Scientist: The target is the CdiI immunity protein domain-containing protein from Alteromonadales.

Target sequence: MNRLQALNEIINFGSNLELAAIRIHEFPFDTDEELITINRHHVEKVLKMFISGEISDEQVEQWANFIEGREDLNYDVFGNLIYILANPVLEGKLSISKARKFLDAI

Starting minibinder: MSFLERFRRVAEPSGQDKKAIRRLELQIRYLEKAETEEQLEALAGKARRLLASPDAPYPPEIVDAFIRGVEELYAEKEAARQ

Modelled complex:
Amino acid sequence: MNRLQALNEIINFGSNLELAAIRIHEFPFDTDEELITINRHHVEKVLKMFISGEISDEQVEQWANFIEGREDLNYDVFGNLIYILANPVLEGKLSISKARKFLDAI
Amino acid sequence: MSFLERFRRVAEPSGQDKKAIRRLELQIRYLEKAETEEQLEALAGKARRLLASPDAPYPPEIVDAFIRGVEELYAEKEAARQ
Repeated sequence: MNRLQALNEIINFGSNLELAAIRIHEFPFDTDEELITINRHHVEKVLKMFISGEISDEQVEQWANFIEGREDLNYDVFGNLIYILANPVLEGKLSISKARKFLDAI
Repeated sequence: MSFLERFRRVAEPSGQDKKAIRRLELQIRYLEKAETEEQLEALAGKARRLLASPDAPYPPEIVDAFIRGVEELYAEKEAARQ
């Protein structure tokens, strides 16, 4: 599994997520290249998975923390939403009602 | 001098990648926003896990400056309650 494959598995909650989470640490982030741009589809999928109960609010937080501040990911379009999801201690715990509001706004 | 300003005085001459330093600066801004001890502890724990990551690109002097800054922030917030 290469770096790009591991990033995609983590960002998309893919079937190889556990392996990707281990393998991503074998690739030190030390490049100017943005390999993936976080888009509407990525964000929609995560919010819908939370609403359906497939993932927990803690898994959404971990996903957002993984993205926040990585040099190989461009999340500028969703910067404020990623901040909110990464920091429930400051912005409040994610709820179904909030997740639906976020889906409507994106 | 704020936590962010103290940290930057160590980080800027270090030659570390600007983006890697920005990641820590984001955590500092979040720590400065904390209004309760519970929020501060949760954010500090998050930041320490980020620093301890196997792929973290930070040399010891940056790590030490960050940890020292967190300790000073705790002391500042404790003093403000008295």

Colleague: All the structures and binding effects we discuss are computed predictions, not measurements.

Scientist: What happens with Leu43Ile and Lys46His, in the binder's third helix?

Colleague: The pair is predicted to impair binding severely. Leu43 rests on the target's Val89 and Leu90, while Lys46 hydrogen-bonds to its Asn65, Asn87 and Ala86 backbone and forms a salt bridge with Glu68. The mutant has no reliable pose, and either mutation could be responsible.

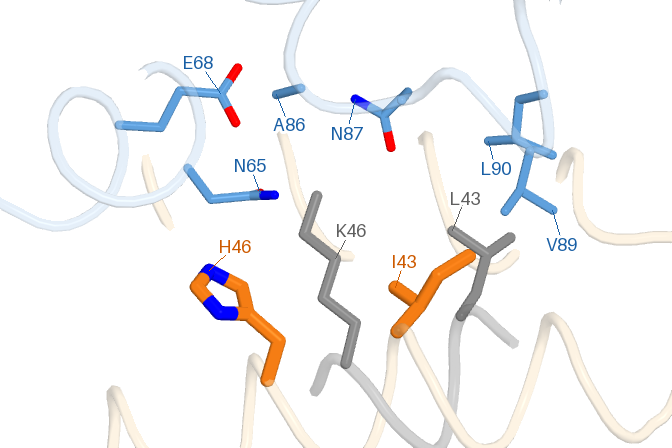
Leu43Ile and Lys46His near target Asn65, Glu68, Asn87, Val89 and Leu90, with old side chains gray, new ones orange and target residues blue. Dashes in these pictures mark polar contacts in a single prediction; the text counts only contacts that most of the models share.

Scientist: And Lys46Arg alone?

Colleague: It outperforms the start in silico and becomes the running best. Arginine keeps the hydrogen bonds to the target's Asn65, Asn87 and Ala86 backbone, though the Glu68 salt bridge goes. Its broad guanidinium group may serve those acceptors better than lysine's single amino group.

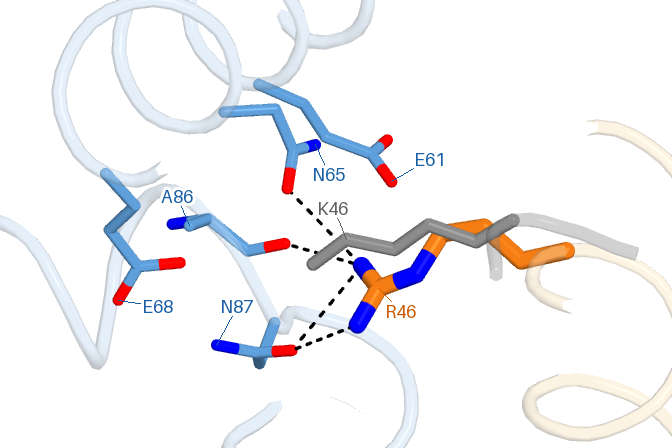
Lys46Arg with target Asn65, Glu68, Ala86 and Asn87.

Scientist: How about Asp17Ser, in a loop, with Val63Ile in the fourth helix?

Colleague: Computed binding goes up, so both are kept. Asp17 sits close to the target's Asp30, and serine, which only grazes it, plausibly relieves the repulsion. Binder Ala20 and Asp55 also gain contacts with target Phe29 and His25, respectively. Position 63 has no steady target contact either way, but its contribution can't be separated out.

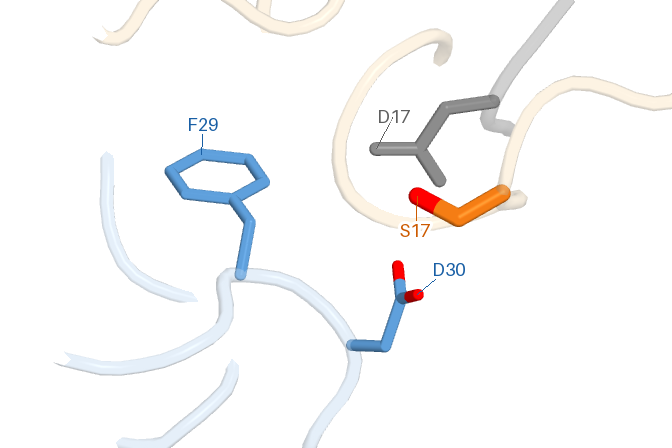
Asp17Ser beside target Phe29 and Asp30.

Scientist: What does Tyr30Met do in the second helix?

Colleague: It is predicted to bind far worse. The binder's Tyr30 hydrogen-bonds to target Glu68 and lies against Tyr83 and Asn87. Methionine can't donate that bond, which may be why no convincing complex emerges.

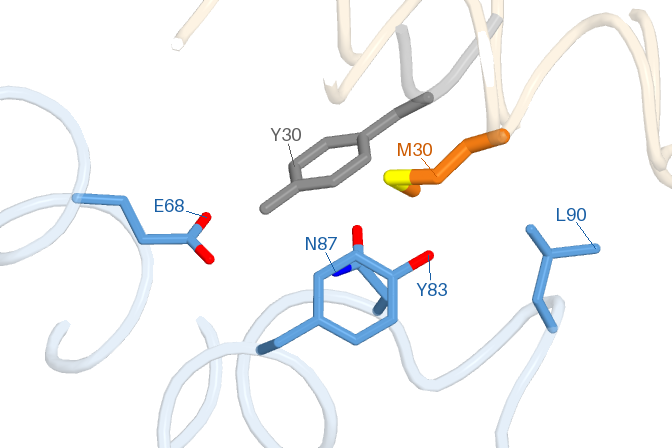
Tyr30Met with target Glu68, Tyr83, Asn87 and Leu90.

Scientist: Suppose the third helix takes Gln39Trp and Leu43Phe.

Colleague: That mutant badly underperforms in silico, with no dependable pose. Gln39 touches the target's Val89 and hydrogen-bonds to its backbone, and Leu43 covers Val89 and Leu90. Aromatic rings might crowd this patch, though neither mutation is isolated.

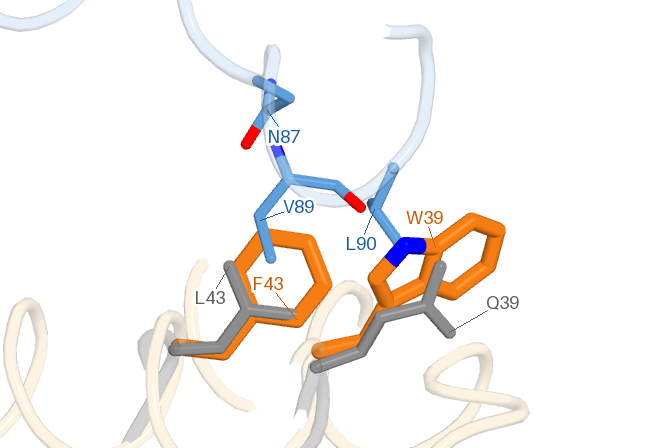
Gln39Trp and Leu43Phe, laid onto the earlier design's pose, near target Val89 and Leu90.

Scientist: What about Arg46Phe?

Colleague: Computed binding drops sharply. Phenylalanine still leans on the target's Asn65, but loses the hydrogen bonds to Asn65, Asn87 and the Ala86 backbone. Binder Ala20 also leaves target Phe29. This site appears to need hydrogen-bond donors, which a phenyl ring lacks.

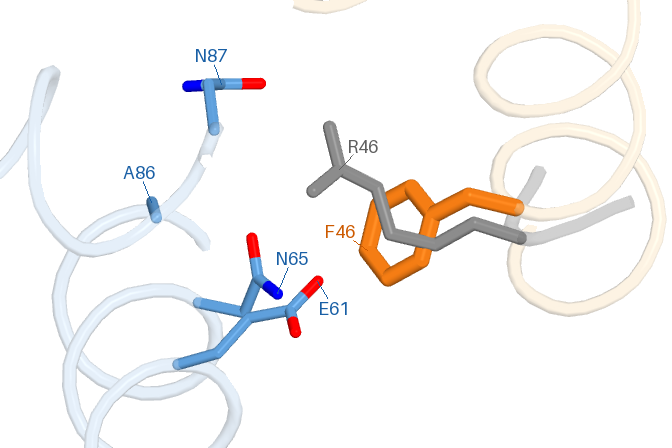
Arg46Phe with target Asn65, Ala86 and Asn87.

Scientist: And Leu26Tyr, in the second helix, with Gln39Trp?

Colleague: Together they are predicted to impair binding greatly. Leu26 normally lies against the target's Glu68, and Gln39 bonds to its Val89 backbone. The larger side chains may not fit, but without a credible pose that is only a guess.

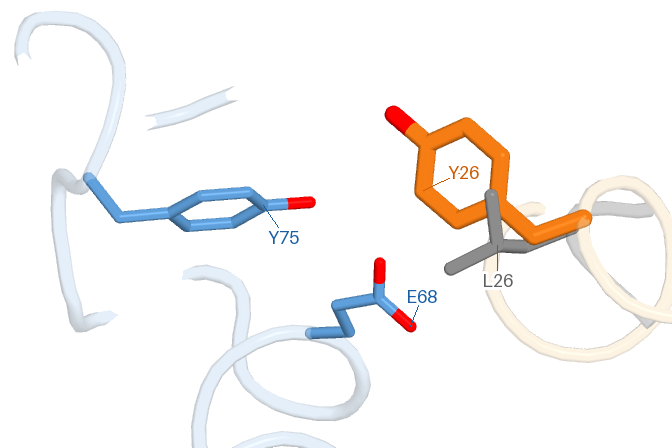
Leu26Tyr, laid onto the earlier design's pose, near target Glu68 and Tyr75.

Scientist: How does Tyr30Arg fare?

Colleague: It is predicted to improve binding and joins the running best. The hydrogen bond to target Glu68 becomes a salt bridge, and the long side chain lies along Tyr83, Asn87 and Leu90, although binder Ala20 loses its contact with target Phe29. Tyrosine and arginine both offer Glu68 a donor, unlike methionine, and the positive charge probably adds to the attraction.

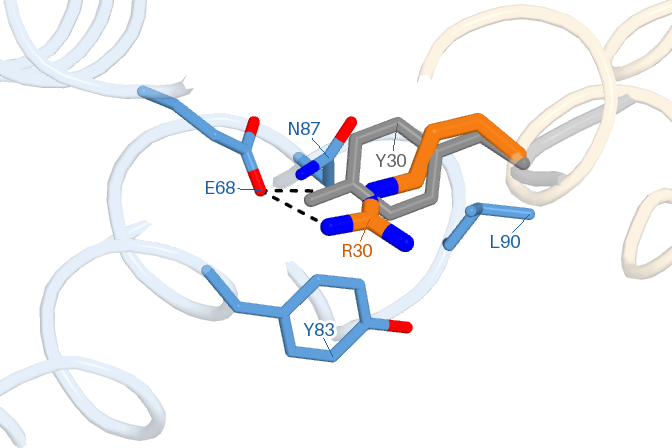
Tyr30Arg with target Glu68, Tyr83, Asn87 and Leu90.

Scientist: What comes of Arg22Tyr, earlier in that helix?

Colleague: A steep fall in computed binding. The binder's Arg22 forms a salt bridge with target Glu71, which neutral tyrosine can't reproduce. No trustworthy pose remains, suggesting that this charge pair helps position the helix.

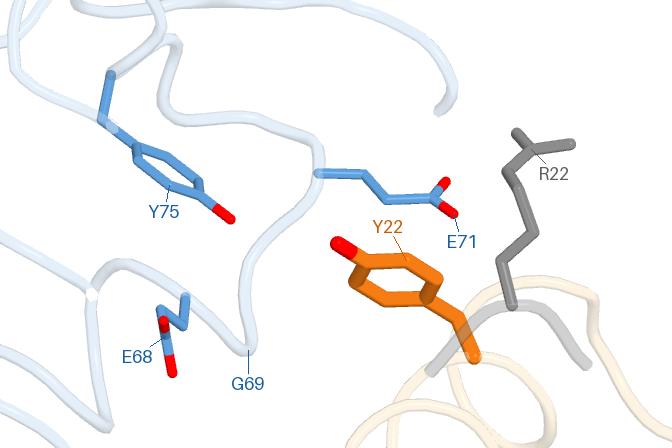
Arg22Tyr near target Glu68, Gly69, Glu71 and Tyr75.

Scientist: Take Leu26Arg with Leu43Phe.

Colleague: The mutant is predicted to bind much worse and finds no clear pose. Leu26 adjoins the target's Glu68, so arginine might seem suitable, but the change comes with a ring replacing the leucine on target Val89 and Leu90. Their effects can't be disentangled.

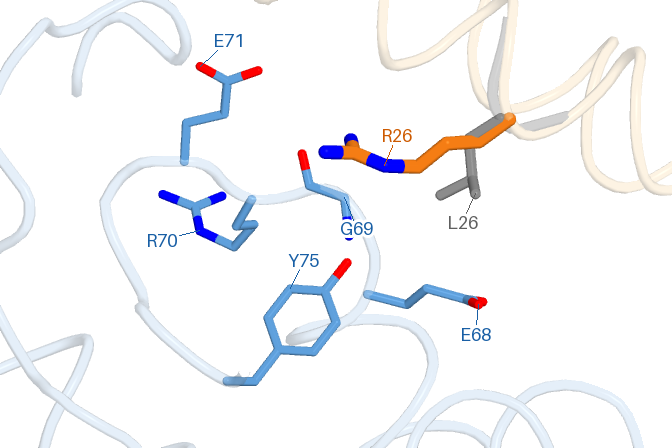
Leu26Arg, laid onto the earlier design's pose, near target Glu68, Arg70 and Glu71.

Scientist: What of Ala42Gln in the third helix, plus Ser53Lys in the following loop?

Colleague: They underperform heavily in silico, leaving the pose uncertain. Ala42 only brushes the target's Val89, and Ser53 its His25. Such light contacts don't explain the loss, though longer side chains may lack room.

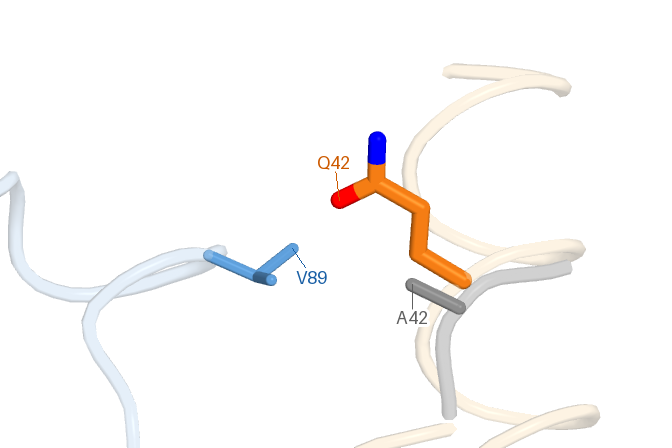
Ala42Gln beside target Val89.

Scientist: And Arg30Lys with Lys33Phe, both in the second helix?

Colleague: Computed binding goes down a long way. Lys30 keeps the salt bridge to target Glu68 and adds a hydrogen bond to Asn87, but no longer rests on Tyr83. Phe33 hardly reaches Tyr83 and gives up lysine's contact with Leu90. Binder Arg46 gains a salt bridge to target Glu61, yet the thinner coverage of Tyr83 and Leu90 may matter more.

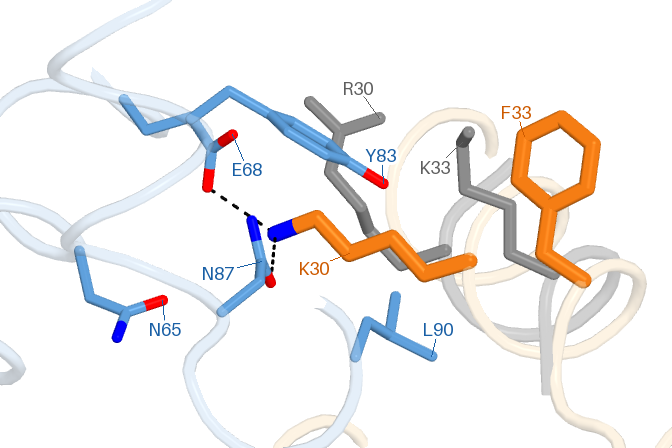
Arg30Lys and Lys33Phe with target Glu68, Tyr83, Asn87 and Leu90.

Scientist: How about Arg6Glu, in the first helix, with Arg46Tyr?

Colleague: This pair is predicted to impair binding drastically, with no settled pose. Arg6 has no lasting target contact, whereas Arg46 bonds to the target's Asn65, Asn87 and Ala86 backbone. Given the phenylalanine result, a ring at 46 is the likelier cause, though the charge reversal could contribute.

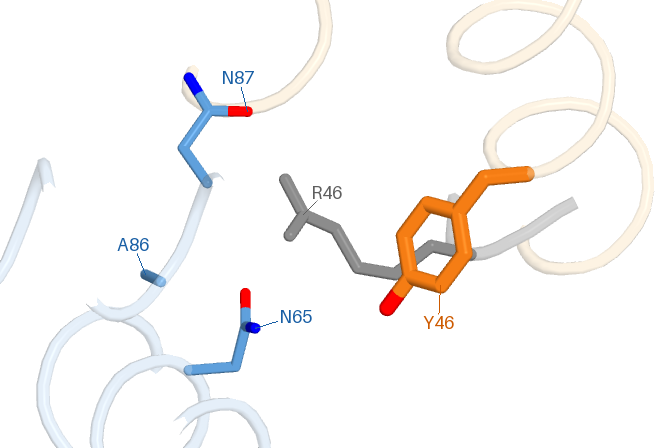
Arg46Tyr near target Asn65, Ala86 and Asn87.

Scientist: What about Glu38Lys, in the third helix, with Pro59Leu in a loop?

Colleague: The mutant is predicted to bind better, and both mutations carry forward. Neither position steadily touches the target before or after, although binder Ser17 now settles against target Asp30. The contacts don't really explain the gain. A more positive binder may suit this acidic target, or the loop may shift.

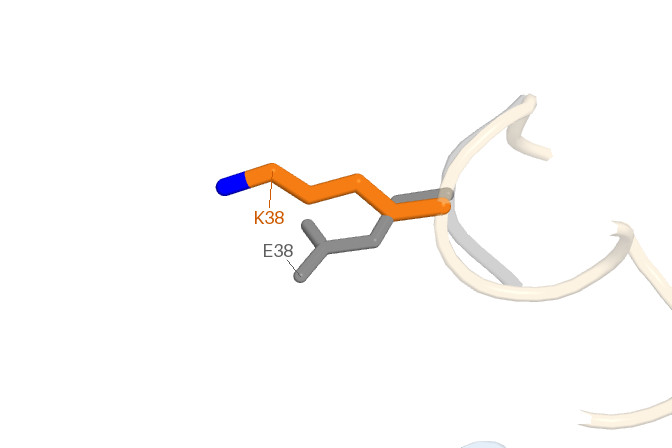
Glu38Lys, with no target residue close enough to be drawn.

Scientist: And Leu26Asp with the loop mutation Asp55Glu?

Colleague: In silico, they underperform by a wide margin and give no reliable complex. Replacing Leu26 puts a negative charge where the binder meets target Glu68, which could repel it. Asp55 nestles against the target's His25 and Phe29, with a backbone-to-backbone hydrogen bond to Phe29, and a longer side chain might disturb that fit.

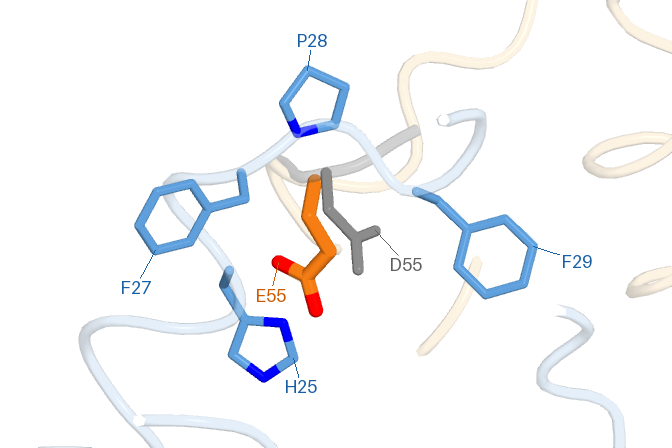
Asp55Glu, laid onto the earlier design's pose, near target His25, Phe27, Pro28 and Phe29.

Scientist: What if Arg46Phe comes with Ser53Arg?

Colleague: Predicted binding is far worse, and the pose is unresolved. Phenylalanine at 46 already costs the hydrogen bonds to target Asn65, Asn87 and Ala86 by itself. That could suffice here, so we learn little about replacing Ser53, which just skims target His25.

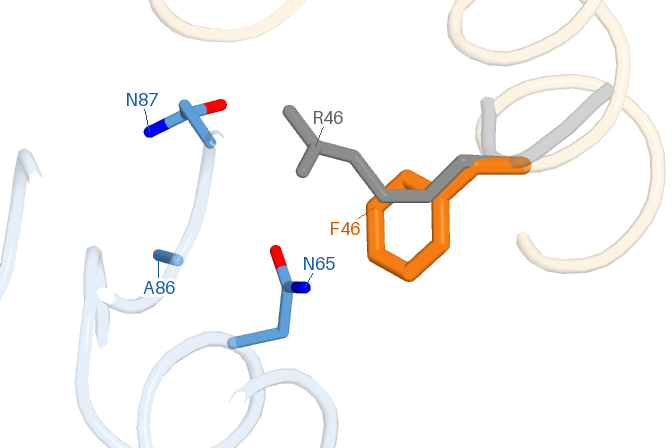
Arg46Phe, laid onto the earlier design's pose, near target Asn65, Ala86 and Asn87.

Scientist: What does Lys33Ile do?

Colleague: Computed binding is essentially unchanged, and the running best keeps lysine. Isoleucine loses the hydrogen bond to the target's Tyr83 but still touches Leu90. That nonpolar contact, which Phe33 lacks, may be the more useful part of the job.

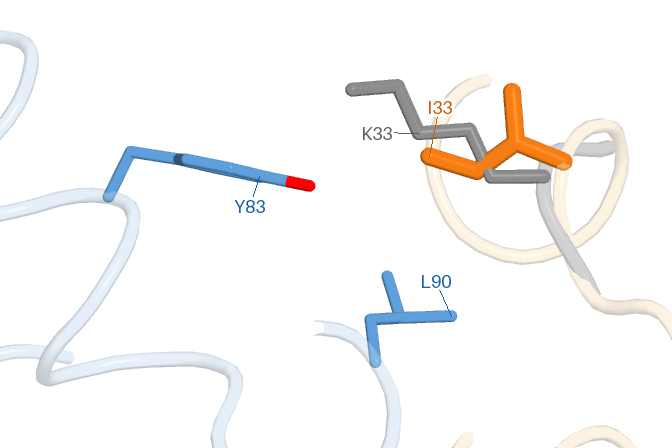
Lys33Ile with target Tyr83 and Leu90.

Scientist: And Arg23Leu, in the second helix, with Leu43Val?

Colleague: They are predicted to impair binding strongly, and no firm pose appears. Leucine at 23 removes a like charge near the target's Arg70, but also replaces a side chain resting on its Phe29. Valine at 43 may be too short to cover target Val89 and Leu90. Either change could be at fault.

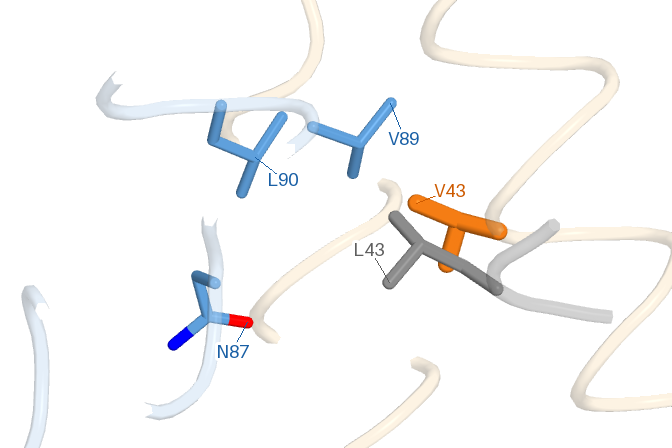
Leu43Val near target Asn87, Val89 and Leu90.

Scientist: What happens with Arg46Lys?

Colleague: It is predicted to bind worse, so arginine stays. Lysine makes the same hydrogen bonds to target Asn65, Asn87 and the Ala86 backbone, and still leans on Asn65. The contacts don't explain the difference, but the preference agrees with the earlier Lys46Arg result.

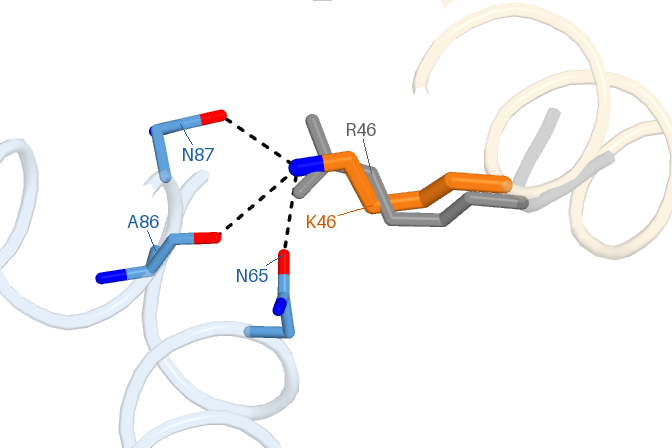
Arg46Lys with target Asn65, Ala86 and Asn87.

Scientist: Which design comes out best overall?

Colleague: The one carrying Asp17Ser, Tyr30Arg, Glu38Lys, Lys46Arg, Pro59Leu and Val63Ile. It is predicted to bind far better than the start, with a confidently modelled interface.

Final sequence: MSFLERFRRVAEPSGQSKKAIRRLELQIRRLEKAETEKQLEALAGRARRLLASPDAPYLPEIIDAFIRGVEELYAEKEAARQ

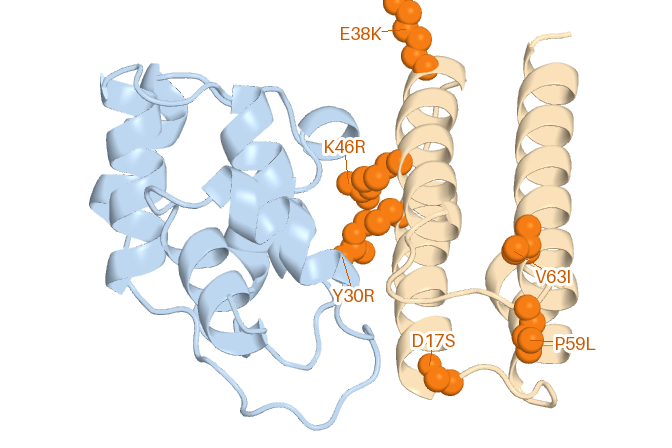
The whole final complex, with the target pale blue, the binder pale orange and side chains that differ from the start as orange spheres.

Scientist: So what does this target want from a binder?

Colleague: The predictions favor arginine at three binder positions: 22 to pair with target Glu71, 30 to pair with Glu68 while covering Tyr83, Asn87 and Leu90, and 46 to hydrogen-bond with Asn65, Asn87 and the Ala86 backbone. Single mutations support each of these.

They also favor covering the target's Val89 and Leu90, using binder Leu43, Gln39 with its bond to the Val89 backbone, and lysine or isoleucine at 33. Binder Leu26 lies against target Glu68, while binder Lys19, Arg23 and Asp55 gather around target Phe29. Small, neutral Ser17 hydrogen-bonds to target Asp30. Apart from position 33, the evidence here comes from paired mutations or contacts alone, so it is less certain.

The predictions argue against rings at 46, tyrosine at 22 and methionine at 30. More tentatively, avoid acidic side chains facing the target's acidic residues, and avoid replacing Leu26 or Leu43, since every mutant that alters either has much poorer computed binding.